The target is a DUF1902 domain-containing protein from Candidatus Kaiserbacteria.

Target sequence: MNTFEKGTVKILLYKDTESGVWYGSALEFNLTVDGDDREVVFLELSRAIKDYIVSAREIGSAALLNQEADPDLLALWYAHSENRALATPSPYTPYLAGTESIAHG

Starting minibinder sequence: PEEPDRREFFAGGRTITIEQDPERPSHFKIWYNSGEIEDVDVLDPEAERLKDDPTLRLVLYKMRDMYRDAVEAAARQ

Here is the predicted structure of the unmutated complex.
């Protein structure tokens, strides 16, 4: 359970296999950025997460930090972090799964 | 905020953990799932060697971003 001062959010850096466009998502925020360069997307996601947390604090809603993740992205996050194949094909190729800290931004 | 800033990444078939030194914000430890540990100063030109590995390139950029944030936070105090 995330608060404004504590918790983590799952992050996923992935590519649409068909288009080649890169995406970065913060799963429990349902926040996604996109671009042509995976390194740029990765850092832009970090910035977007910080801005999102600030906005959630200003609104006063911790629910914004604890949303239900997209089940397809969540499955991809776990499969990648555990180095295993999905049961069904995904249109996305994962590159990095990780976490971001709310306390440290 | 007394807890070390630590982030975990799963990429390139590896688990990589970084921890920022709270007293020396440019200094990080990197742990690999092999048990290997590296000490990195992101301001040292030798840190550029991390760019030879595409996964560690991302990690280096993240550590530099974390360093920049620490500098900005200190400037506000």
């Amino acid at each position: 359970m995330n608060t404004f001062e504590k918790g983590t959010v799952k992050i996923l850096l992935y590519k649409d296999t068909e288009s080649g466009v890169w995406y970065g998502s913060a799963l429990e925020f349902n926040l996604t950025v996109d671009g042509d360069d995976r390194e740029v997307v990765f850092l832009e996601l970090s910035r977007a997460i910080k801005d999102y947390i600030v906005s959630a604090r200003e609104i006063g809603s911790a629910a914004l930090l604890n949303q239900e993740a997209d089940p397809d992205l969540l499955a991809l996050w776990y499969a990648h972090s555990e180095n295993r194949a999905l049961a069904t094909p995904s249109p996305y190729t994962p590159y990095l799964a990780g976490t971001e800290s709310i306390a440290h931004g | 905020p007394e807890e070390p800033d630590r982030r975990e990444f799963f990429a390139g078939g590896r688990t990589i953990t970084i921890e920022q030194d709270p007293e020396r914000p440019s200094h990080f430890k990197i742990w690999y799932n092999s048990g290997e540990i590296e000490d990195v100063d992101v301001l040292d030109p030798e840190a550029e060697r991390l760019k030879d590995d595409p996964t560690l390139r991302l990690v280096l950029y993240k550590m530099r971003d974390m360093y920049r944030d620490a500098v900005e936070a200190a400037a506000r105090q």

All structures and binding outcomes below were predicted by computation, and none was measured.

## Mutant 1: positions 58 and 65

The binder swaps Leu58Ile/Asp65Gln, both in its second helix, were computed to be unfavorable. Ile58 kept leucine's contacts with target Glu39 and Phe42 but lost Tyr95. Neutral Gln65 traded salt bridges to target Arg47 and Lys50 for a hydrogen bond to the Leu43 backbone. Either loss could have contributed, and the starting design remained the current lead.

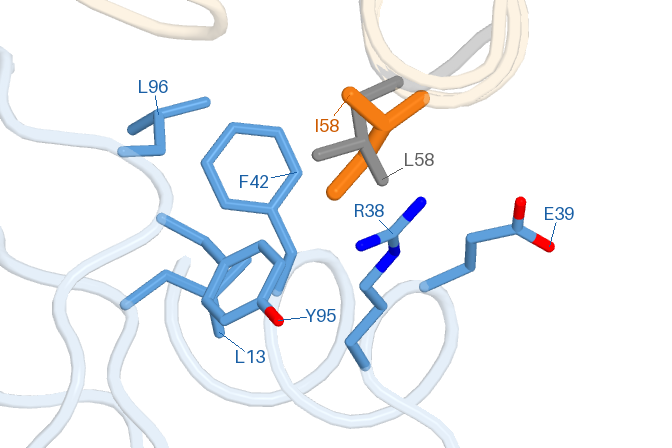
Leu58Ile near target Glu39, Phe42 and Tyr95, with the old side chain gray, the new one orange and target residues blue. These views use one predicted model apiece and draw its polar contacts as dashes; a bond that most other predictions lack is treated as absent in the text.

## Mutant 2: positions 5 and 58

Asp5Gln/Leu58Lys was computed to be strongly unfavorable, and no reliable binding pose emerged. Asp5, in a binder loop, had touched target His104. Burying a charged lysine where Leu58 had met target Phe42 and Tyr95 was a plausible cause, although the swaps were not separated.

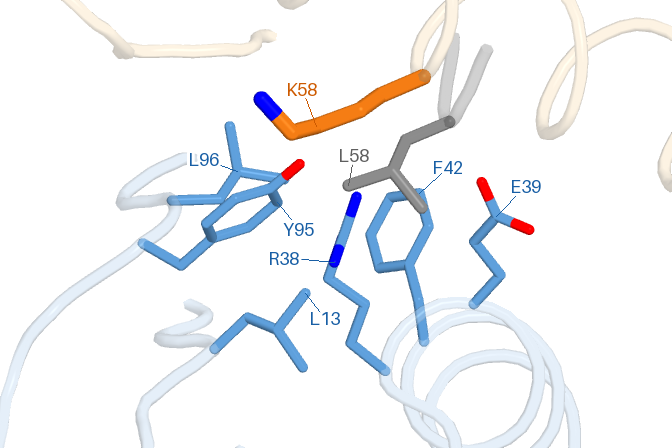
Leu58Lys beside target Glu39, Phe42 and Tyr95.

## Mutant 3: position 9

Phe9Leu, in the binder's first strand, was computed to be unfavorable. Phenylalanine had rested against target Phe42 and Leu96, whereas leucine reached only Leu96. The smaller, nonaromatic side chain probably filled this hydrophobic site less well.

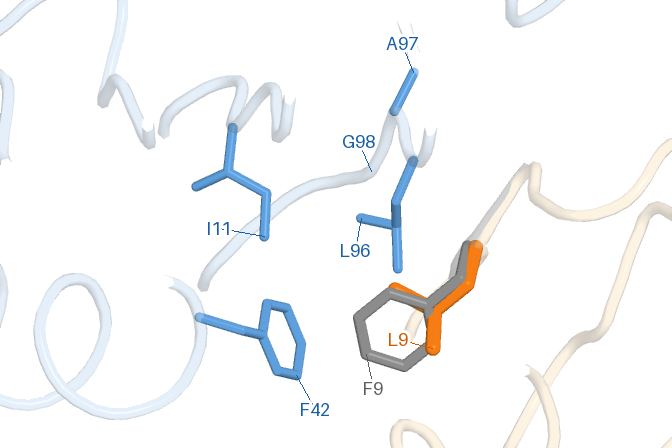
Phe9Leu with target Phe42 and Leu96.

## Mutant 4: position 9

For Phe9Val, the computed outcome was strongly unfavorable. The binder could no longer be placed with confidence. Valine is shorter than leucine, so the larger penalty suggested that hydrophobic character alone was insufficient without the reach to span target Phe42 and Leu96.

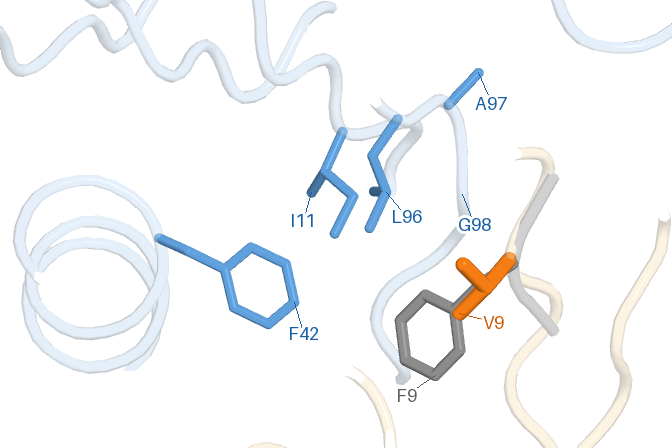
Phe9Val near target Ile11, Phe42 and Leu96.

## Mutant 5: positions 7 and 55

Arg7Met/Thr55Val was computed to be favorable and became the current lead. In the first strand, Met7 gave up arginine's salt bridge to target Glu100 but lay against Ile11, Phe42 and Glu100. Val55, in the second helix, grazed target Leu96 as well as Tyr95. Binder Arg6 and Glu8 also gained hydrogen bonds to target Ser101 and Thr99, respectively. Added nonpolar contact may have helped, but neither swap was isolated.

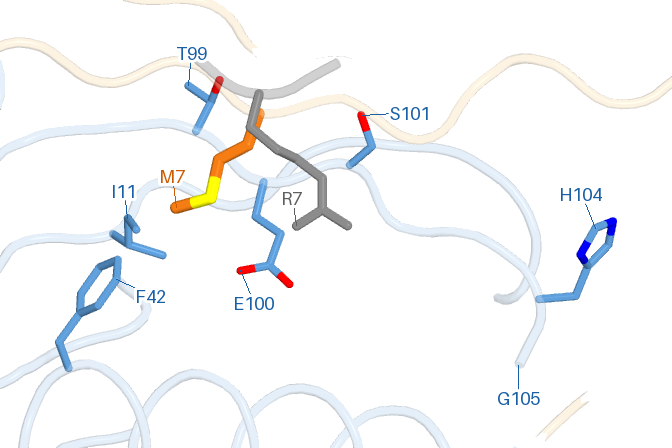
Arg7Met among target Ile11, Phe42 and Glu100.

## Mutant 6: positions 7, 34 and 52

The combination Met7Arg/Ser34Thr/Asp52Glu was computed to be favorable and was carried forward. Restored Arg7 left target Ile11 and Phe42, regained the Glu100 salt bridge and touched Ser101. Binder positions 34, in a loop, and 52, in the first helix, had no persistent target contact before or after. Since consecutive gains had removed and restored arginine, the contacts did not settle which residue suited position 7 better.

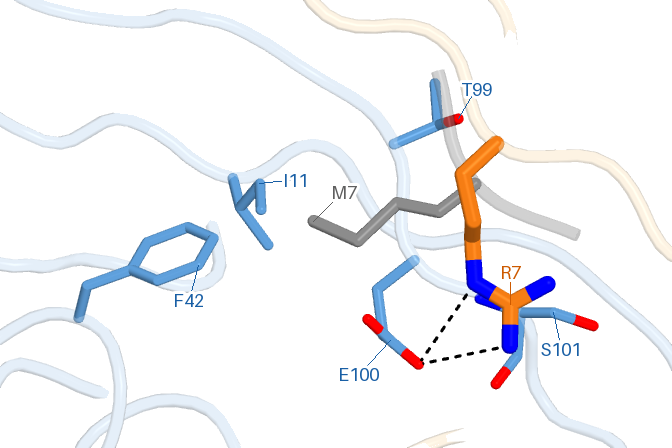
Met7Arg with target Ile11, Phe42, Glu100 and Ser101.

## Mutant 7: positions 57 and 65

Arg57Tyr/Asp65Tyr, in the second helix, was computed to be strongly unfavorable. Tyr57 still touched target Glu39 but could not retain the salt bridge. Tyr65 lay against target Leu43 and Ser46 instead of pairing with Lys50. Aromatic bulk apparently did not compensate for the lost charge pairing, though each swap's share was unknown.

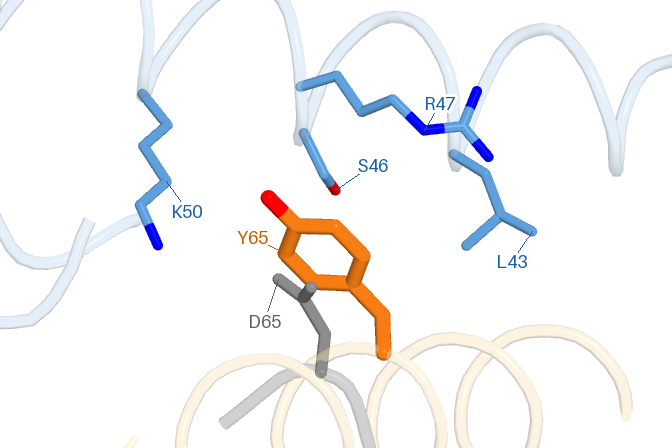
Asp65Tyr alongside target Leu43, Ser46 and Lys50.

## Mutant 8: positions 11 and 58

With Ala11Pro/Leu58Phe, the computed effect was strongly unfavorable, and the pose was uncertain. Binder Ala11 had only brushed target His80, Tyr95 and Leu96, but proline lacks a backbone NH and could have distorted the first strand. Phenylalanine may also have crowded the space that Leu58 occupied beside target Phe42.

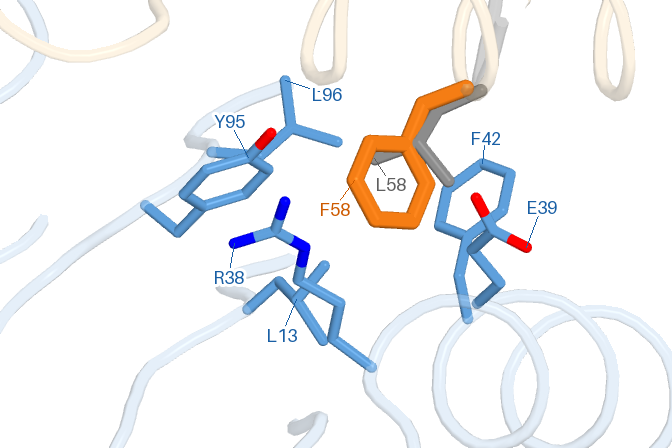
Leu58Phe near target Glu39, Phe42 and Tyr95.

## Mutant 9: positions 10 and 12

Phe10Glu/Gly12Val was computed to be strongly unfavorable. No dependable complex was predicted. Binder Phe10 had nestled against target Trp77, Ser81, Ala97 and Gly98, a surface probably ill suited to a carboxylate. Valine could also have strained the binder loop where flexible Gly12 had skimmed target His80 and Asn83.

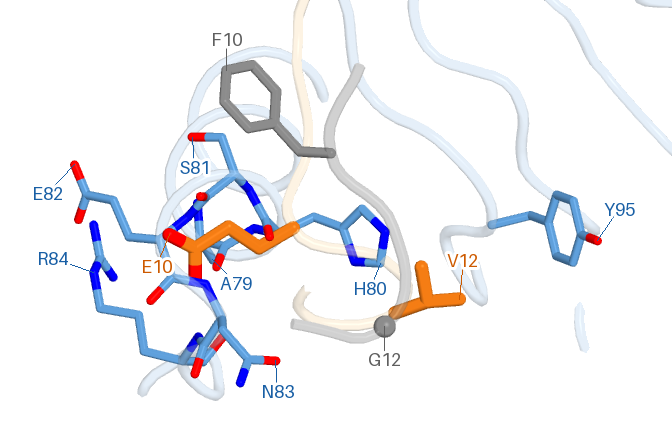
Phe10Glu/Gly12Val overlaid on the earlier design's pose, near target His80, Ser81 and Asn83.

## Mutant 10: position 62

The second-helix swap Lys62Val was computed to be unfavorable. Valine kept contact with target Phe42 but lost lysine's hydrogen bond to Ser46 and salt bridge to Glu100. Those losses did not necessarily explain the result, because valine's branching near the backbone also suits helices poorly.

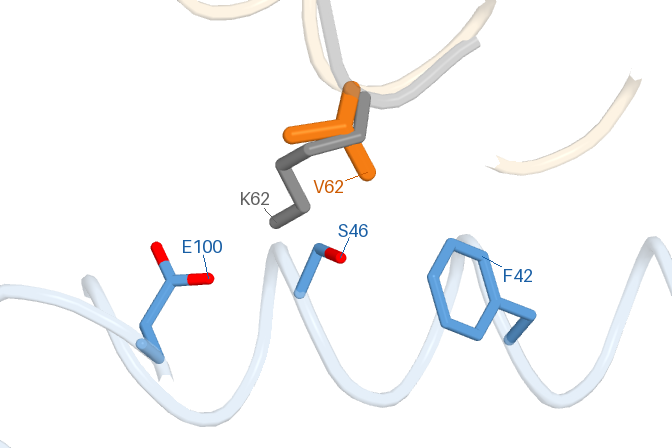
Lys62Val with target Phe42, Ser46 and Glu100.

## Mutant 11: positions 7 and 61

Arg7Ala/Tyr61Lys was computed to be about neutral, so the current lead stood. Ala7 touched target Glu100 without a salt bridge. Lys61, in the second helix, kept tyrosine's contact with target Leu43 and added a salt bridge to Glu39, while binder Arg6 gained backbone hydrogen bonds with Ser101. Gains and losses may have canceled.

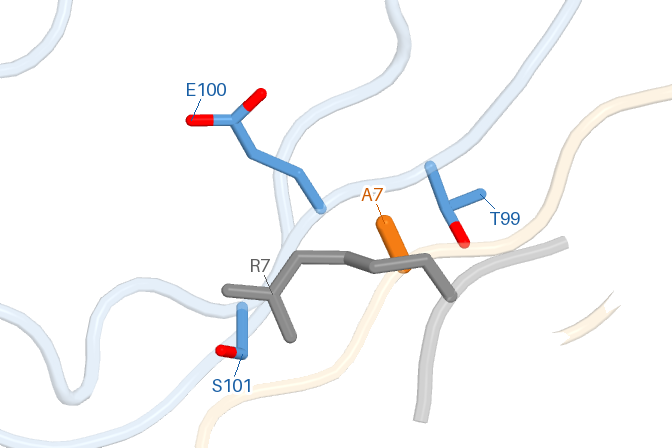
Arg7Ala beside target Thr99, Glu100 and Ser101.

## Mutant 12: positions 9, 13 and 55

The computed result for Phe9Lys/Gly13Asn/Val55Ala was strongly unfavorable, with no trustworthy pose. In the current lead, Phe9 had contacted target Leu96, Val55 had met Tyr95, and loop residue Gly13 had just reached Asn83. A charge at position 9 was a likely liability given that site's earlier sensitivity, but the other swaps could have contributed.

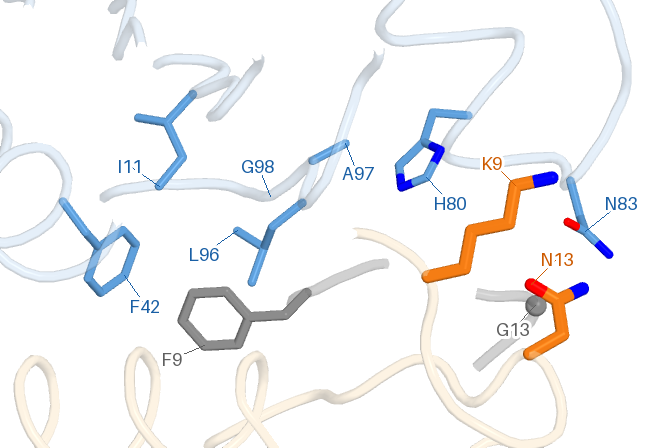
Phe9Lys/Gly13Asn superimposed on the earlier design's pose, with target Phe42, Asn83 and Leu96.

## Mutant 13: position 7

On its own, Arg7His was computed to be unfavorable. Histidine, shorter and mostly uncharged, still touched target Glu100 and Ser101 but formed no salt bridge. The backbone of binder Phe10 also lost its hydrogen bond to target His80. The salt bridge probably helped, although the methionine and alanine mutants had fared acceptably without it when accompanied by other swaps.

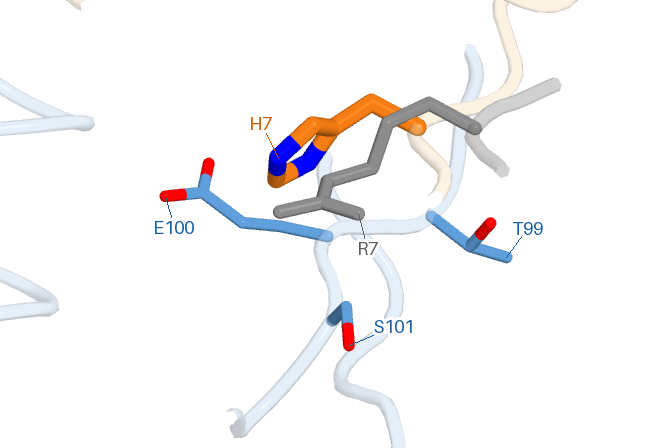
Arg7His next to target Glu100 and Ser101.

## Mutant 14: positions 8, 10 and 58

Glu8Ser/Phe10Gly/Leu58Lys was computed to be strongly unfavorable and left the binder's placement unresolved. Glu8 had bonded to target Thr99 through its backbone, which serine could in principle also do. More likely causes were removal of the Phe10 ring from target Trp77 and the charge introduced at position 58, near target Phe42.

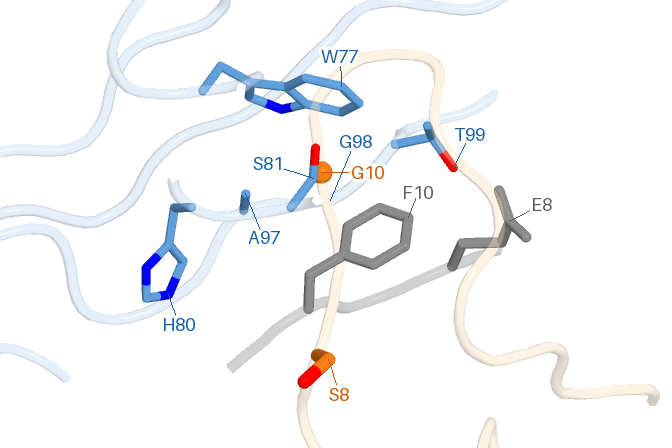
Phe10Gly/Glu8Ser laid onto the earlier design's pose, near target Trp77, Ala97 and Thr99.

## Mutant 15: position 62

Lys62Ala was computed to be favorable, and this mutant became the current lead. Like valine, alanine kept target Phe42 and gave up the polar bonds to Ser46 and Glu100, so those bonds appeared dispensable. Binder Arg7 gained a hydrogen bond to the target Thr99 backbone, and binder Asp69 regained close contact with Lys50. Alanine's small size and strong helix preference may have allowed a fit that valine did not.

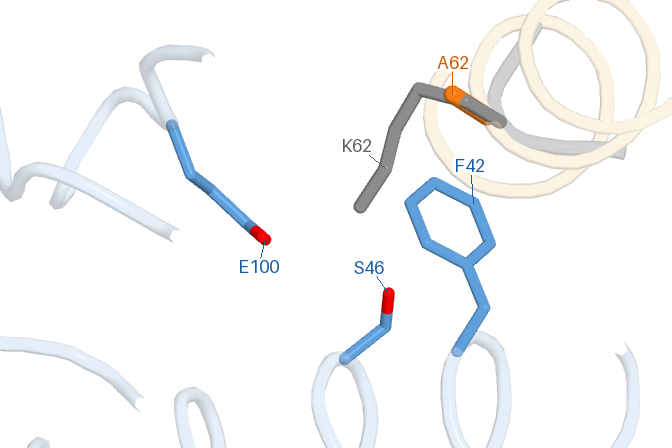
Lys62Ala with target Phe42, Ser46 and Glu100.

## Mutant 16: positions 9, 58 and 62

For Phe9Leu/Leu58Arg/Ala62Phe, the computed change was strongly unfavorable. The prediction gave no credible pose. All of the original side chains had touched target Phe42, and Phe9Leu had already been unfavorable alone. Added charge at position 58 and bulk at position 62 may have disrupted this hydrophobic cluster further.

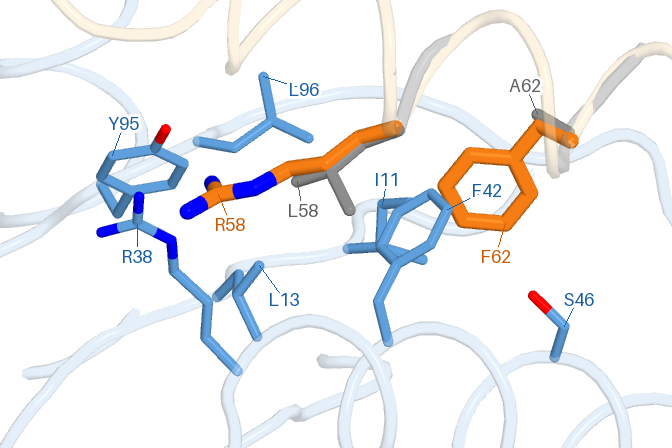
Leu58Arg/Ala62Phe overlaid on the earlier design's pose, around target Phe42, Ser46 and Tyr95.

## Mutant 17: positions 1 and 11

Pro1Met/Ala11Ser was computed to make little difference and was not kept. The binder's first residue had no lasting target contact in either form. Ser11 replaced alanine's glancing contacts with a hydrogen bond to the target Tyr95 backbone and closer packing against Leu96. The new bond may merely have offset the cost of removing water from the hydroxyl.

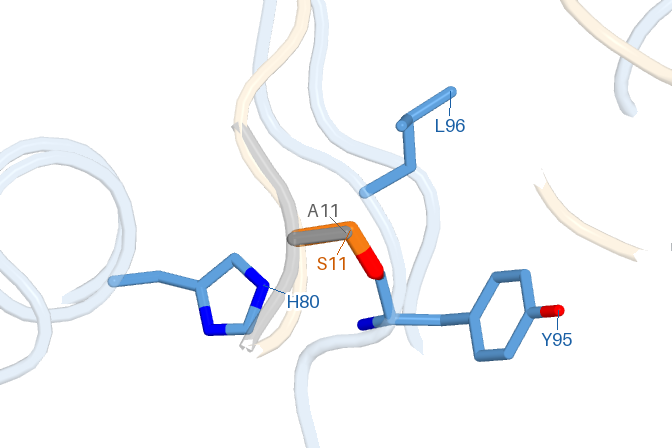
Ala11Ser near target His80, Tyr95 and Leu96.

## Mutant 18: positions 11 and 65

Ala11Ser/Asp65Glu was computed to be essentially neutral, leaving the current lead in place. Ser11 again bonded to the target Tyr95 backbone. Glu65 only brushed target Leu43 and Lys50, losing aspartate's salt bridge to Lys50 but also its proximity to the like-charged Glu100. These effects may have balanced.

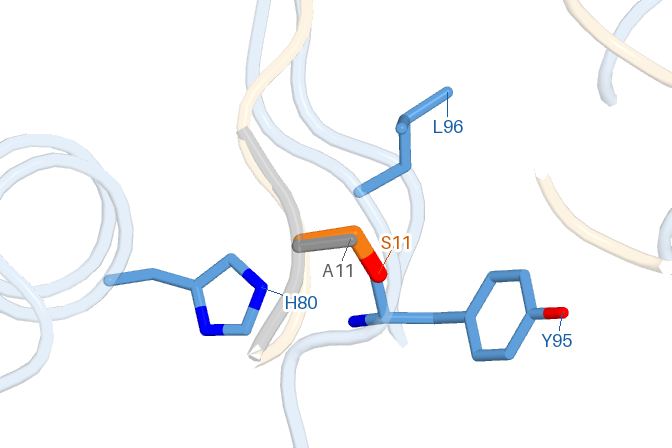
Ala11Ser beside target Tyr95 and Leu96.

## Mutant 19: positions 9, 58 and 65

Phe9Lys/Leu58Arg/Asp65Ser was computed to be strongly unfavorable, without a well-defined pose. The swaps replaced hydrophobic partners of target Phe42 with positive charges and removed the binder acid that had paired with target Lys50. Disruption of the hydrophobic cluster was the likelier cause, although no swap was isolated.

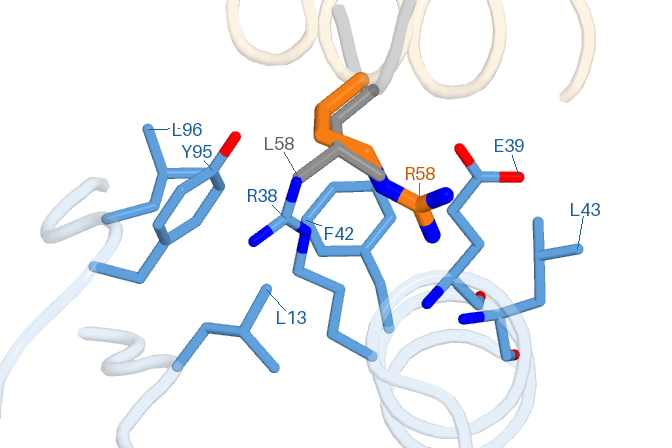
Leu58Arg superimposed on the earlier design's pose, near target Glu39, Phe42 and Tyr95.

## The final design and the target's preferences

Mutant 15 was the best design overall, carrying Ser34Thr/Asp52Glu/Thr55Val/Lys62Ala relative to the start. Together these swaps were computed to be strongly favorable, and the interface was predicted with confidence.

Final sequence: PEEPDRREFFAGGRTITIEQDPERPSHFKIWYNTGEIEDVDVLDPEAERLKEDPVLRLVLYAMRDMYRDAVEAAARQ

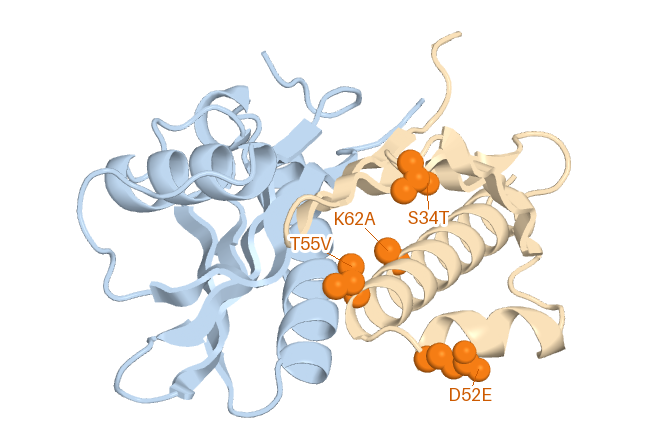
The final complex, with the target pale blue, the binder pale orange and side chains that differ from the start as orange spheres.

The predictions favored a binder strand paired with the target's, through backbone hydrogen bonds from binder Glu8 to Thr99 and binder Phe10 to Ala97. They also favored a hydrophobic core: Phe9 against target Phe42 and Leu96, Phe10 against Trp77, and Leu58 against Phe42 and Tyr95. Small, helix-friendly alanine was preferred at binder position 62, and Val55 was retained beside target Tyr95. Evidence was most direct at positions 9 and 62, which were changed alone.

Around this core, the favored design paired binder Arg7 with target Glu100, Arg57 with Glu39, and Asp65 and Asp69 with Lys50, while Tyr61 covered target Glu39 and Leu43. Some of these charge pairs appeared negotiable, and extra polar bonds did not guarantee a predicted gain.

The predictions argued against smaller side chains at binder position 9, histidine at 7 and valine at 62. On the weaker evidence of combined swaps, they also disfavored charges at 9, 10 or 58, other replacements of Phe10 or Leu58, proline at 11, and tyrosines replacing the charged residues at 57 and 65.